# Shaping a nanobody against a CBM2 domain-containing protein

The target is a CBM2 domain-containing protein from Micromonospora.

Target sequence: MSATDTGEVAVSYKVLNEDGSSFRARLVVSNGSGESTDWRVELRFTGDVTGISASSGPGVSVTIKDRGWYLLSGTRPLDAGSQQTVQLRFSRTGGGEYPTLCTINGSACAVG

Starting nanobody, numbered sequentially along its chain: EVQLVESGGGLVQAGGSLRLSCVASGITLRTSPVAWYRQPPGNERDWVATIYKDDIIYADSVKGRFTVSRDNAKNTLYLQMNSLEPEDTATYYCWDQRRAIWGQGTLVTVSS

Structure prediction before any mutation:
Amino acid sequence: MSATDTGEVAVSYKVLNEDGSSFRARLVVSNGSGESTDWRVELRFTGDVTGISASSGPGVSVTIKDRGWYLLSGTRPLDAGSQQTVQLRFSRTGGGEYPTLCTINGSACAVG
Amino acid sequence: EVQLVESGGGLVQAGGSLRLSCVASGITLRTSPVAWYRQPPGNERDWVATIYKDDIIYADSVKGRFTVSRDNAKNTLYLQMNSLEPEDTATYYCWDQRRAIWGQGTLVTVSS
């Protein structure tokens, strides 16, 4: 069942650099909703991504659902009108750097 | 300049089939995760399926009824929709994940 959008929270995902066994990406979560809100990002990769690490100054939590399937959330609500940047590092065995699914609170990851 | 143009939408009776096309210019589709989303009237956009390289994943609600394919020579993404139900009524969008760019959409109406 599709998750419903909880407001104007948006996220962008950009690949920063890569080598043969790892790559780095930046996730920017933007809260345009007018109220403080929680955020949750789902990233699913097909078979090539084997591990993740994430860091963010305000704090970020990662739940591993399965190999290549990650849920990220802030450890605090994101203030209205604010952004949170999450630095991501992935390990991999193949060549894919982009998730096959990226959602923010159940909606497509959009340019934030 | 990157553009995505959807076509093939129309009116179809329940149980029928349609094939949607998404023609890309300014990019090579094979190098990006490209997805179909749909927006039912009055609702948020819901993820339908994504293709990246040779891997395809589908939302549970369309598995077995919808098939994604790509023609690299025509730089075109297809969505074959079979066994259509009124709940499949929506505007269907093509989305390039790397550039976060949407097409303009093509309307599919499934009548009972």
């Amino acid at each position: 069942m599709s998750a419903t959008d909880t407001g104007e929270v948006a996220v962008s995902y950009k690949v920063l650099n890569e080598d043969g066994s790892s790559f780095r990406a930046r996730l920017v979560v933007s809260n345009g909703s007018g109220e403080s809100t929680d955020w949750r990002v789902e990233l699913r990769f097909t078979g090539d991504v084997t591990g993740i690490s994430a860091s963010s100054g305000p704090g970020v939590s990662v739940t591993i659902k399965d190999r290549g399937w990650y849920l990220l959330s802030g450890t605090r609500p994101l203030d209205a009108g604010s952004q949170q940047t999450v630095q991501l590092r992935f390990s991999r065995t193949g060549g894919g750097e982009y998730p096959t699914l990226c959602t923010i609170n159940g909606s497509a990851c959009a340019v934030g | 300049e990157v553009q995505l143009v959807e076509s093939g939408g129309g009116l179809v009776q329940a149980g029928g089939s349609l094939r949607l096309s998404c023609v890309a210019s300014g990019i090579t589709l094979r190098t990006s995760p490209v997805a179909w989303y749909r927006q039912p009237p009055g609702n948020e956009r819901d993820w339908v399926a994504t293709i990246y390289k040779d891997d395809i994943i589908y939302a549970d609600s369309v598995k077995g009824r919808f098939t994604v394919s790509r023609d690299n020579a025509k730089n075109t993404l297809y969505l074959q929709m079979n066994s259509l139900e009124p709940e499949d009524t929506a505007t269907y969008y093509c989305w390039d994940q790397r550039r976060a760019i949407w097409g303009q959409g093509t309307l599919v109406t499934v009548s009972s």

All structures and all shifts in binding described here are computed predictions, not measurements.

## The binder's CDR loops

Problem: With the starting nanobody as the template, what does Pro33Ala in CDR1 do?

Solution: It is predicted to weaken binding. Alanine frees the backbone from proline's ring, but neither design docks in a reliable position, so contacts cannot explain the result.

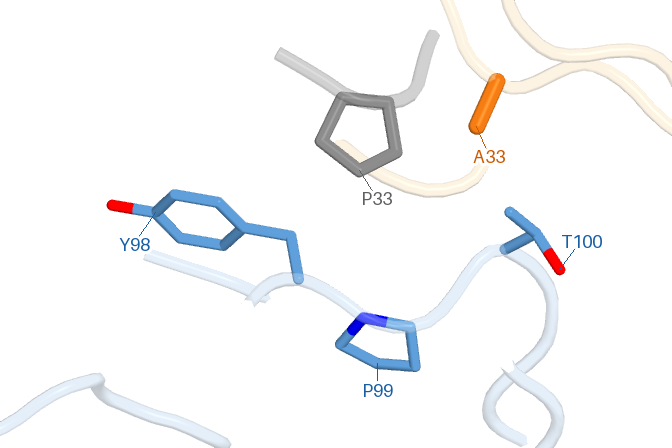
Pro33Ala, with the old side chain in gray, the new one in orange, and target Tyr98, Pro99 and Thr100 in blue. The close-ups each come from a single predicted structure, whose polar contacts are dashed; the discussion ignores those that don't recur across predictions.

Problem: How does Asp55Leu in CDR2 fare?

Solution: This variant underperforms the template in silico. A charged hydrogen-bond acceptor becomes a hydrophobic side chain, and the binder's placement remains uncertain.

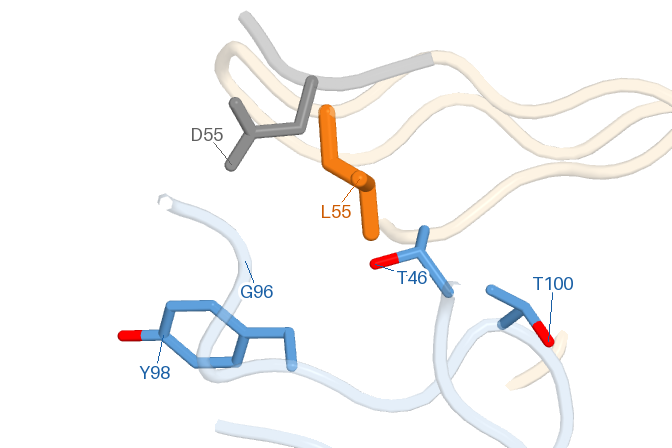
Asp55Leu near target Thr46, Tyr98 and Thr100, with the old binder overlaid on the new pose.

Problem: What follows from Pro33Leu in CDR1?

Solution: The change is expected to hurt. Like alanine, the bulkier leucine falls short of proline in this template, with no dependable complex to show why.

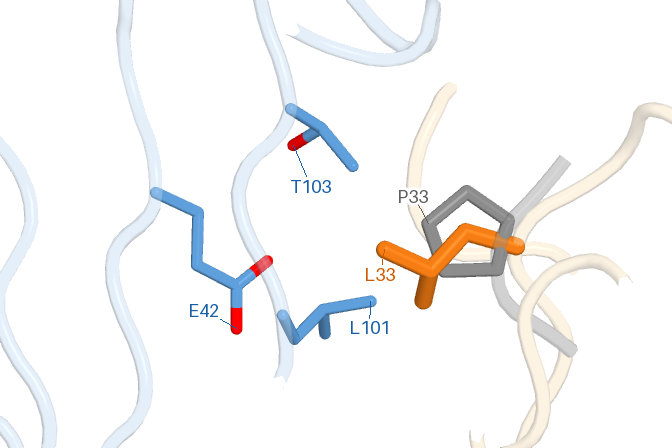
Pro33Leu near target Glu42, Leu101 and Thr103, with the old binder overlaid on the new pose.

Problem: What is the effect of Tyr52Phe in CDR2?

Solution: Binding is predicted to weaken. Only the hydroxyl is removed, which suggests that it has some value, though no partner for it can be identified.

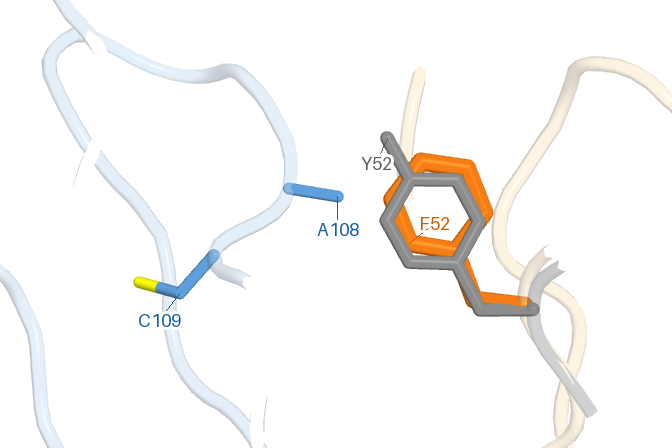
Tyr52Phe near target Ala108 and Cys109, with the old binder overlaid on the new pose.

Problem: How does Gln97Phe in CDR3 compare with the template?

Solution: It underperforms in silico. An amide that can donate and accept hydrogen bonds gives way to a nonpolar ring, and the docking stays unresolved.

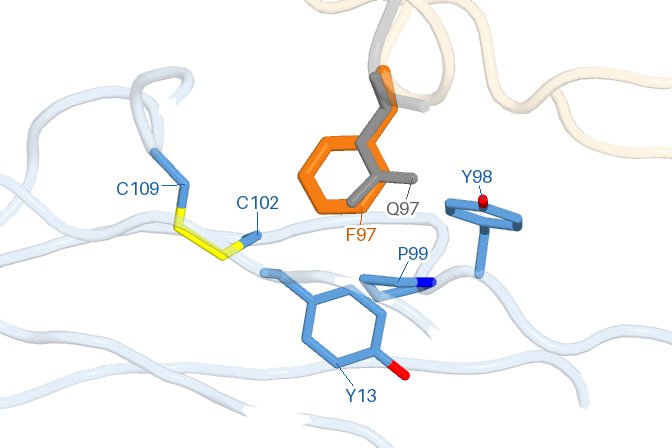
Gln97Phe with target Tyr13, Tyr98, Pro99, Cys102 and Cys109.

Problem: What does Tyr52Gln in CDR2 do?

Solution: It is expected to hurt. Neither a plain ring nor a polar amide matches tyrosine, so the position may favor both features together. There are no trustworthy contacts to confirm this.

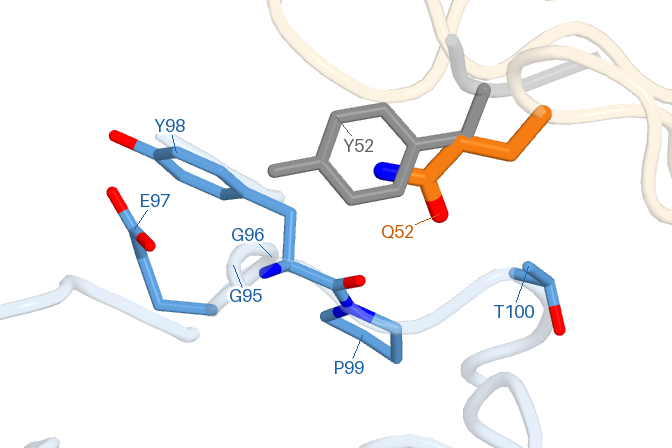
Tyr52Gln beside the target stretch from Gly95 to Thr100.

Problem: How does Ile57Arg in CDR2 fare?

Solution: Weaker binding is predicted. A compact hydrophobic side chain becomes long and positively charged, again without a settled binding mode. The starting nanobody remains the template.

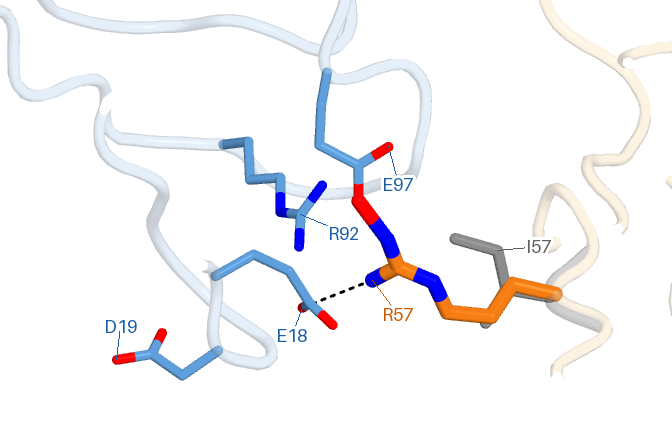
Ile57Arg near target Glu18, Asp19, Arg92 and Glu97, with the old binder overlaid on the new pose.

Problem: What follows from Arg98His in CDR3?

Solution: The change is predicted to strengthen binding, and this variant becomes the template. The binder now takes a well-defined position, with its His98 hydrogen-bonded to the backbone of target Val111. Histidine is shorter and less flexible than arginine, and usually uncharged, which may suit a close approach to the target's C-terminal loop.

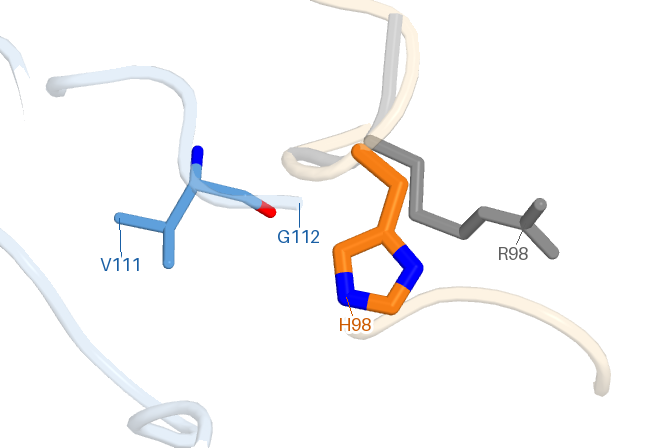
Arg98His near target Val111 and Gly112, with the old binder overlaid on the new pose.

Problem: What is the effect of Val34Ile in CDR1?

Solution: This variant far outperforms the template in silico and replaces it. Neither valine nor isoleucine keeps a consistent contact with the target. The gains appear in CDR3, where binder Trp95 now rests against target Ala110 and binder Gln97 against target Leu101. Position 34 usually points into a nanobody's core, so the extra carbon may improve the internal packing that supports the binding surface.

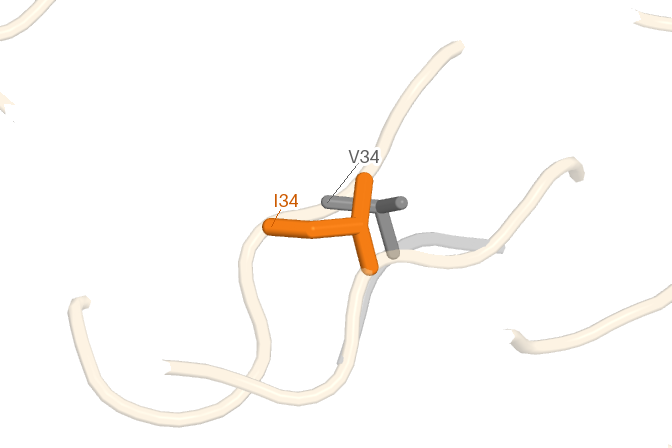
Val34Ile, with no target residue near enough to be drawn.

## CDR2 and the surface around target Thr46 and Thr100

Problem: The template now carries Val34Ile + Arg98His. What does Asp55Glu do?

Solution: It is predicted to weaken binding sharply. Binder Asp55 lies against target Thr46 and forms a hydrogen bond with it, whereas the glutamate variant has no reliable placement. The charge is unchanged, so the likely cause is geometry: an extra methylene may carry the carboxylate past its partner.

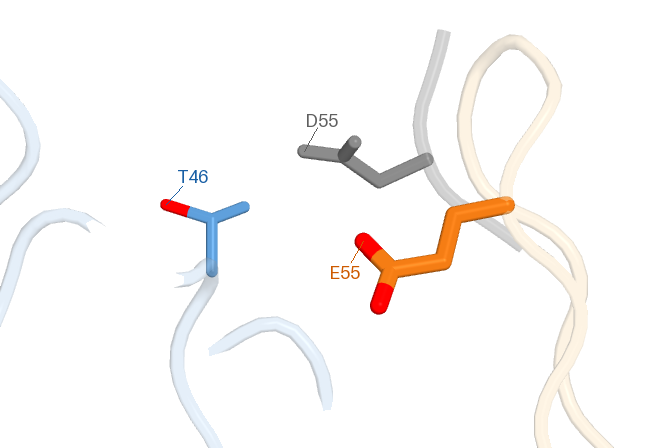
Asp55Glu beside target Thr46.

Problem: How does Tyr52Leu fare?

Solution: It underperforms by a wide margin in silico. Binder Tyr52 only grazes target Thr100, yet with leucine the docking becomes uncertain. So light a contact does not explain the loss. Tyrosine may help shape CDR2 in a way that leucine, phenylalanine and glutamine cannot.

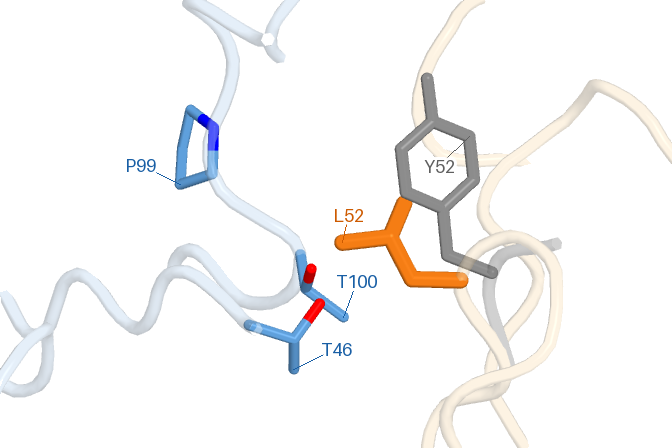
Tyr52Leu near target Thr46, Pro99 and Thr100, with the variant overlaid on the template's pose.

Problem: What follows from Thr50Arg?

Solution: The change is expected to hurt greatly. Binder Thr50 sits against target Thr100, and with arginine no dependable complex forms in the model. A long, charged side chain probably cannot fit where two small residues meet.

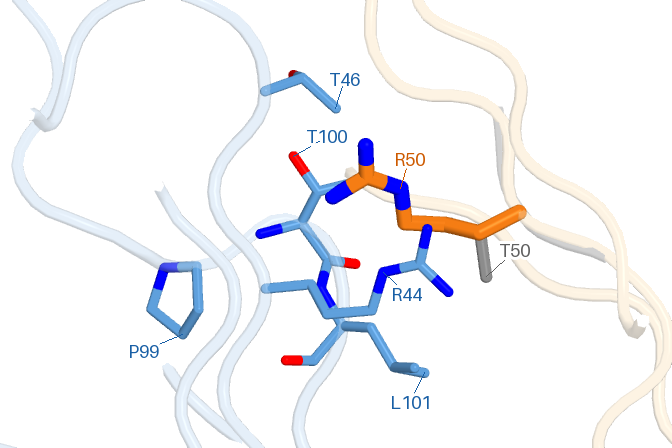
Thr50Arg near target Arg44, Thr100 and Leu101, with the variant overlaid on the template's pose.

## The target stretch from Tyr98 to Val111

Problem: What is the effect of Trp95Gln in CDR3?

Solution: Much weaker binding is predicted. Binder Trp95 spreads across target Ala108, Cys109 and Ala110, while the glutamine variant loses its defined position. These small target residues seem to call for a broad hydrophobic face, which an indole ring supplies and a slender amide does not.

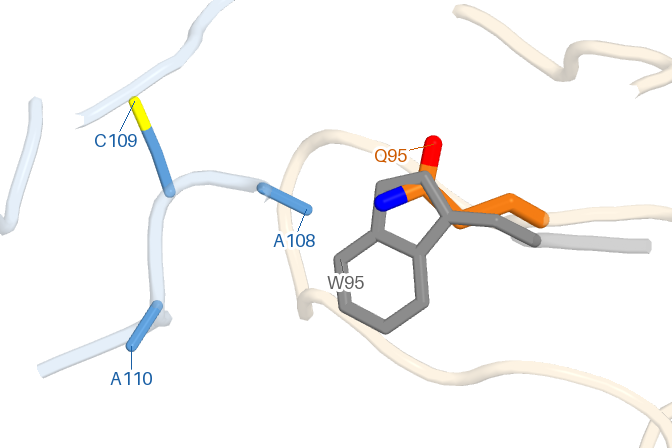
Trp95Gln with target Ala108, Cys109 and Ala110.

Problem: How does Pro33Gly in CDR1 compare with the template?

Solution: It performs about equally in silico, so the template stays. Binder Pro33 touches target Thr100, but glycine makes no lasting contact. Binder Tyr52 gains packing against target Tyr98 and Thr100, and binder Trp47 reaches target Arg44. Meanwhile, binder Gln97 loses its contact with target Leu101 and its hydrogen bond to the backbone of target Cys102. The gains and losses plausibly cancel.

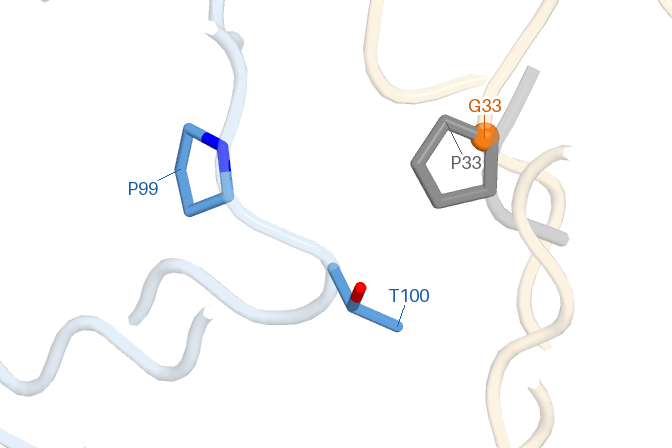
Pro33Gly beside target Pro99 and Thr100.

Problem: What does Pro33Ala do in the template carrying Val34Ile + Arg98His?

Solution: It is predicted to strengthen binding greatly and is carried forward. Binder Ala33 only brushes target Pro99 and Thr100. As with glycine, binder Tyr52 settles against target Tyr98 and Thr100. This time binder Gln97 keeps its contacts and adds a hydrogen bond to the backbone of target Thr100.

Removing the proline ring may let neighboring residues approach the target, while alanine keeps the backbone more restrained than glycine does. The same change underperforms in the starting nanobody, so its benefit apparently depends on one or both of the changes already in place.

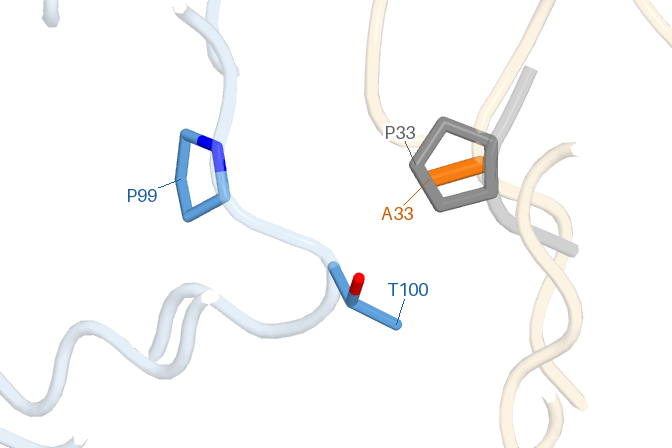
Pro33Ala beside target Pro99 and Thr100.

Problem: With Ala33 now in the template, how does Thr50Val in CDR2 fare?

Solution: The variant underperforms in silico and is set aside. Valine meets target Thr100 just as threonine does. Binder Trp47 gains contact with target Arg44 and binder Ile57 with target Leu101, but binder Trp95 parts from target Cys109. Because the two side chains are nearly the same shape, exchanging the hydroxyl for a methyl may subtly shift how the binder sits.

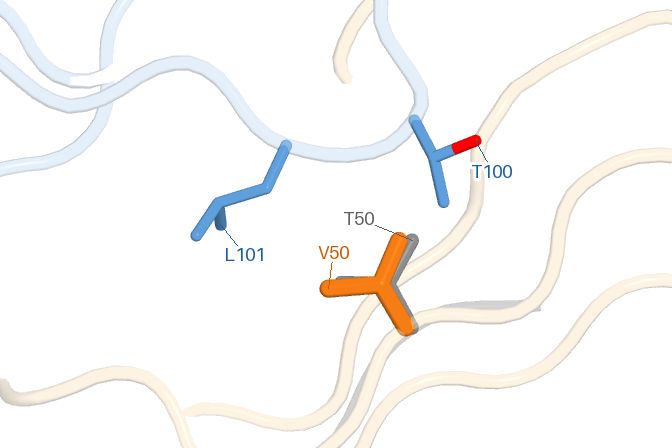
Thr50Val beside target Thr100 and Leu101.

Problem: What follows from Gln97Asp in CDR3?

Solution: It is expected to hurt severely. Binder Gln97 hydrogen-bonds to the backbone of target Pro99, Thr100 and Cys102, and nestles against target Leu101, Cys102 and Val111. Its own backbone also hydrogen-bonds with that of target Val111. With aspartate, the binder can no longer be placed reliably. Aspartate is shorter and negatively charged and, like phenylalanine, has no side-chain hydrogen-bond donor, so it probably cannot satisfy the target's backbone carbonyls.

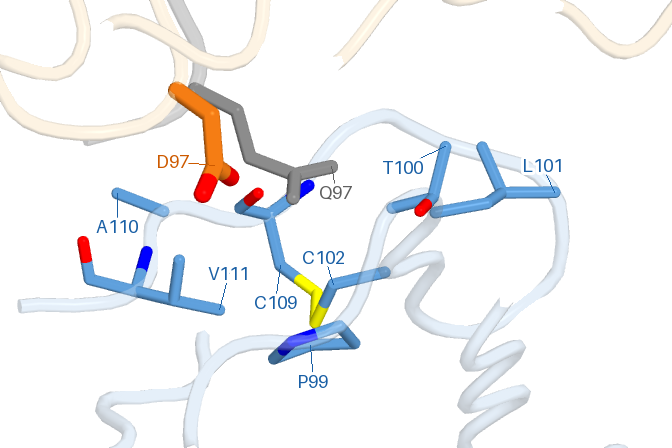
Gln97Asp near target Pro99 to Cys102 and Cys109 to Val111, with the variant overlaid on the template's pose.

## The whole interface

The best design overall is Pro33Ala + Val34Ile + Arg98His. It far outperforms the starting nanobody in silico, and its interface is modelled with confidence.

Final sequence: EVQLVESGGGLVQAGGSLRLSCVASGITLRTSAIAWYRQPPGNERDWVATIYKDDIIYADSVKGRFTVSRDNAKNTLYLQMNSLEPEDTATYYCWDQHRAIWGQGTLVTVSS

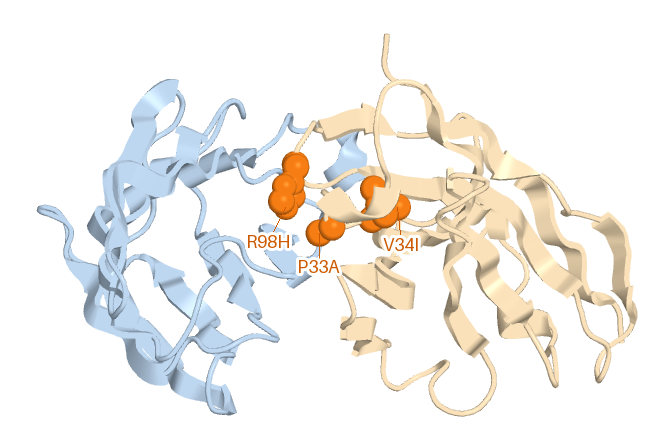
The final complex, with the target in pale blue, the binder in pale orange, and the side chains that differ from the start as orange spheres.

The predictions favor a binder whose CDR3 engages the target's exposed backbone and small side chains. Binder position 97 suits glutamine, with the reach and amide to bond along target Pro99, Thr100 and Cys102. Binder position 95 suits a broad tryptophan ring over target Ala108 to Ala110. At binder position 98, histidine is preferred to arginine and, in the final model, lies against target Tyr98 and Val111.

In CDR2, the models favor a small, polar Thr50 against target Thr100, an aromatic Tyr52 against target Tyr98 and Thr100, and a short Asp55 hydrogen-bonded to target Thr46. Binder Ile57 adds nonpolar packing on target Arg44 and Thr100. From the framework, Tyr37 and Trp102 meet target Ala108 and Trp47 meets target Leu101, though no variant tests them.

In CDR1, isoleucine at 34 is favored, as is alanine at 33 once Ile34 and His98 are present. Both appear to act mainly through the contacts of other residues.

The predictions argue against arginine at binder positions 50 and 57, a longer or hydrophobic residue at 55, removing the hydroxyl at 50 or 52, giving up the rings at 52 and 95, and replacing the amide at 97.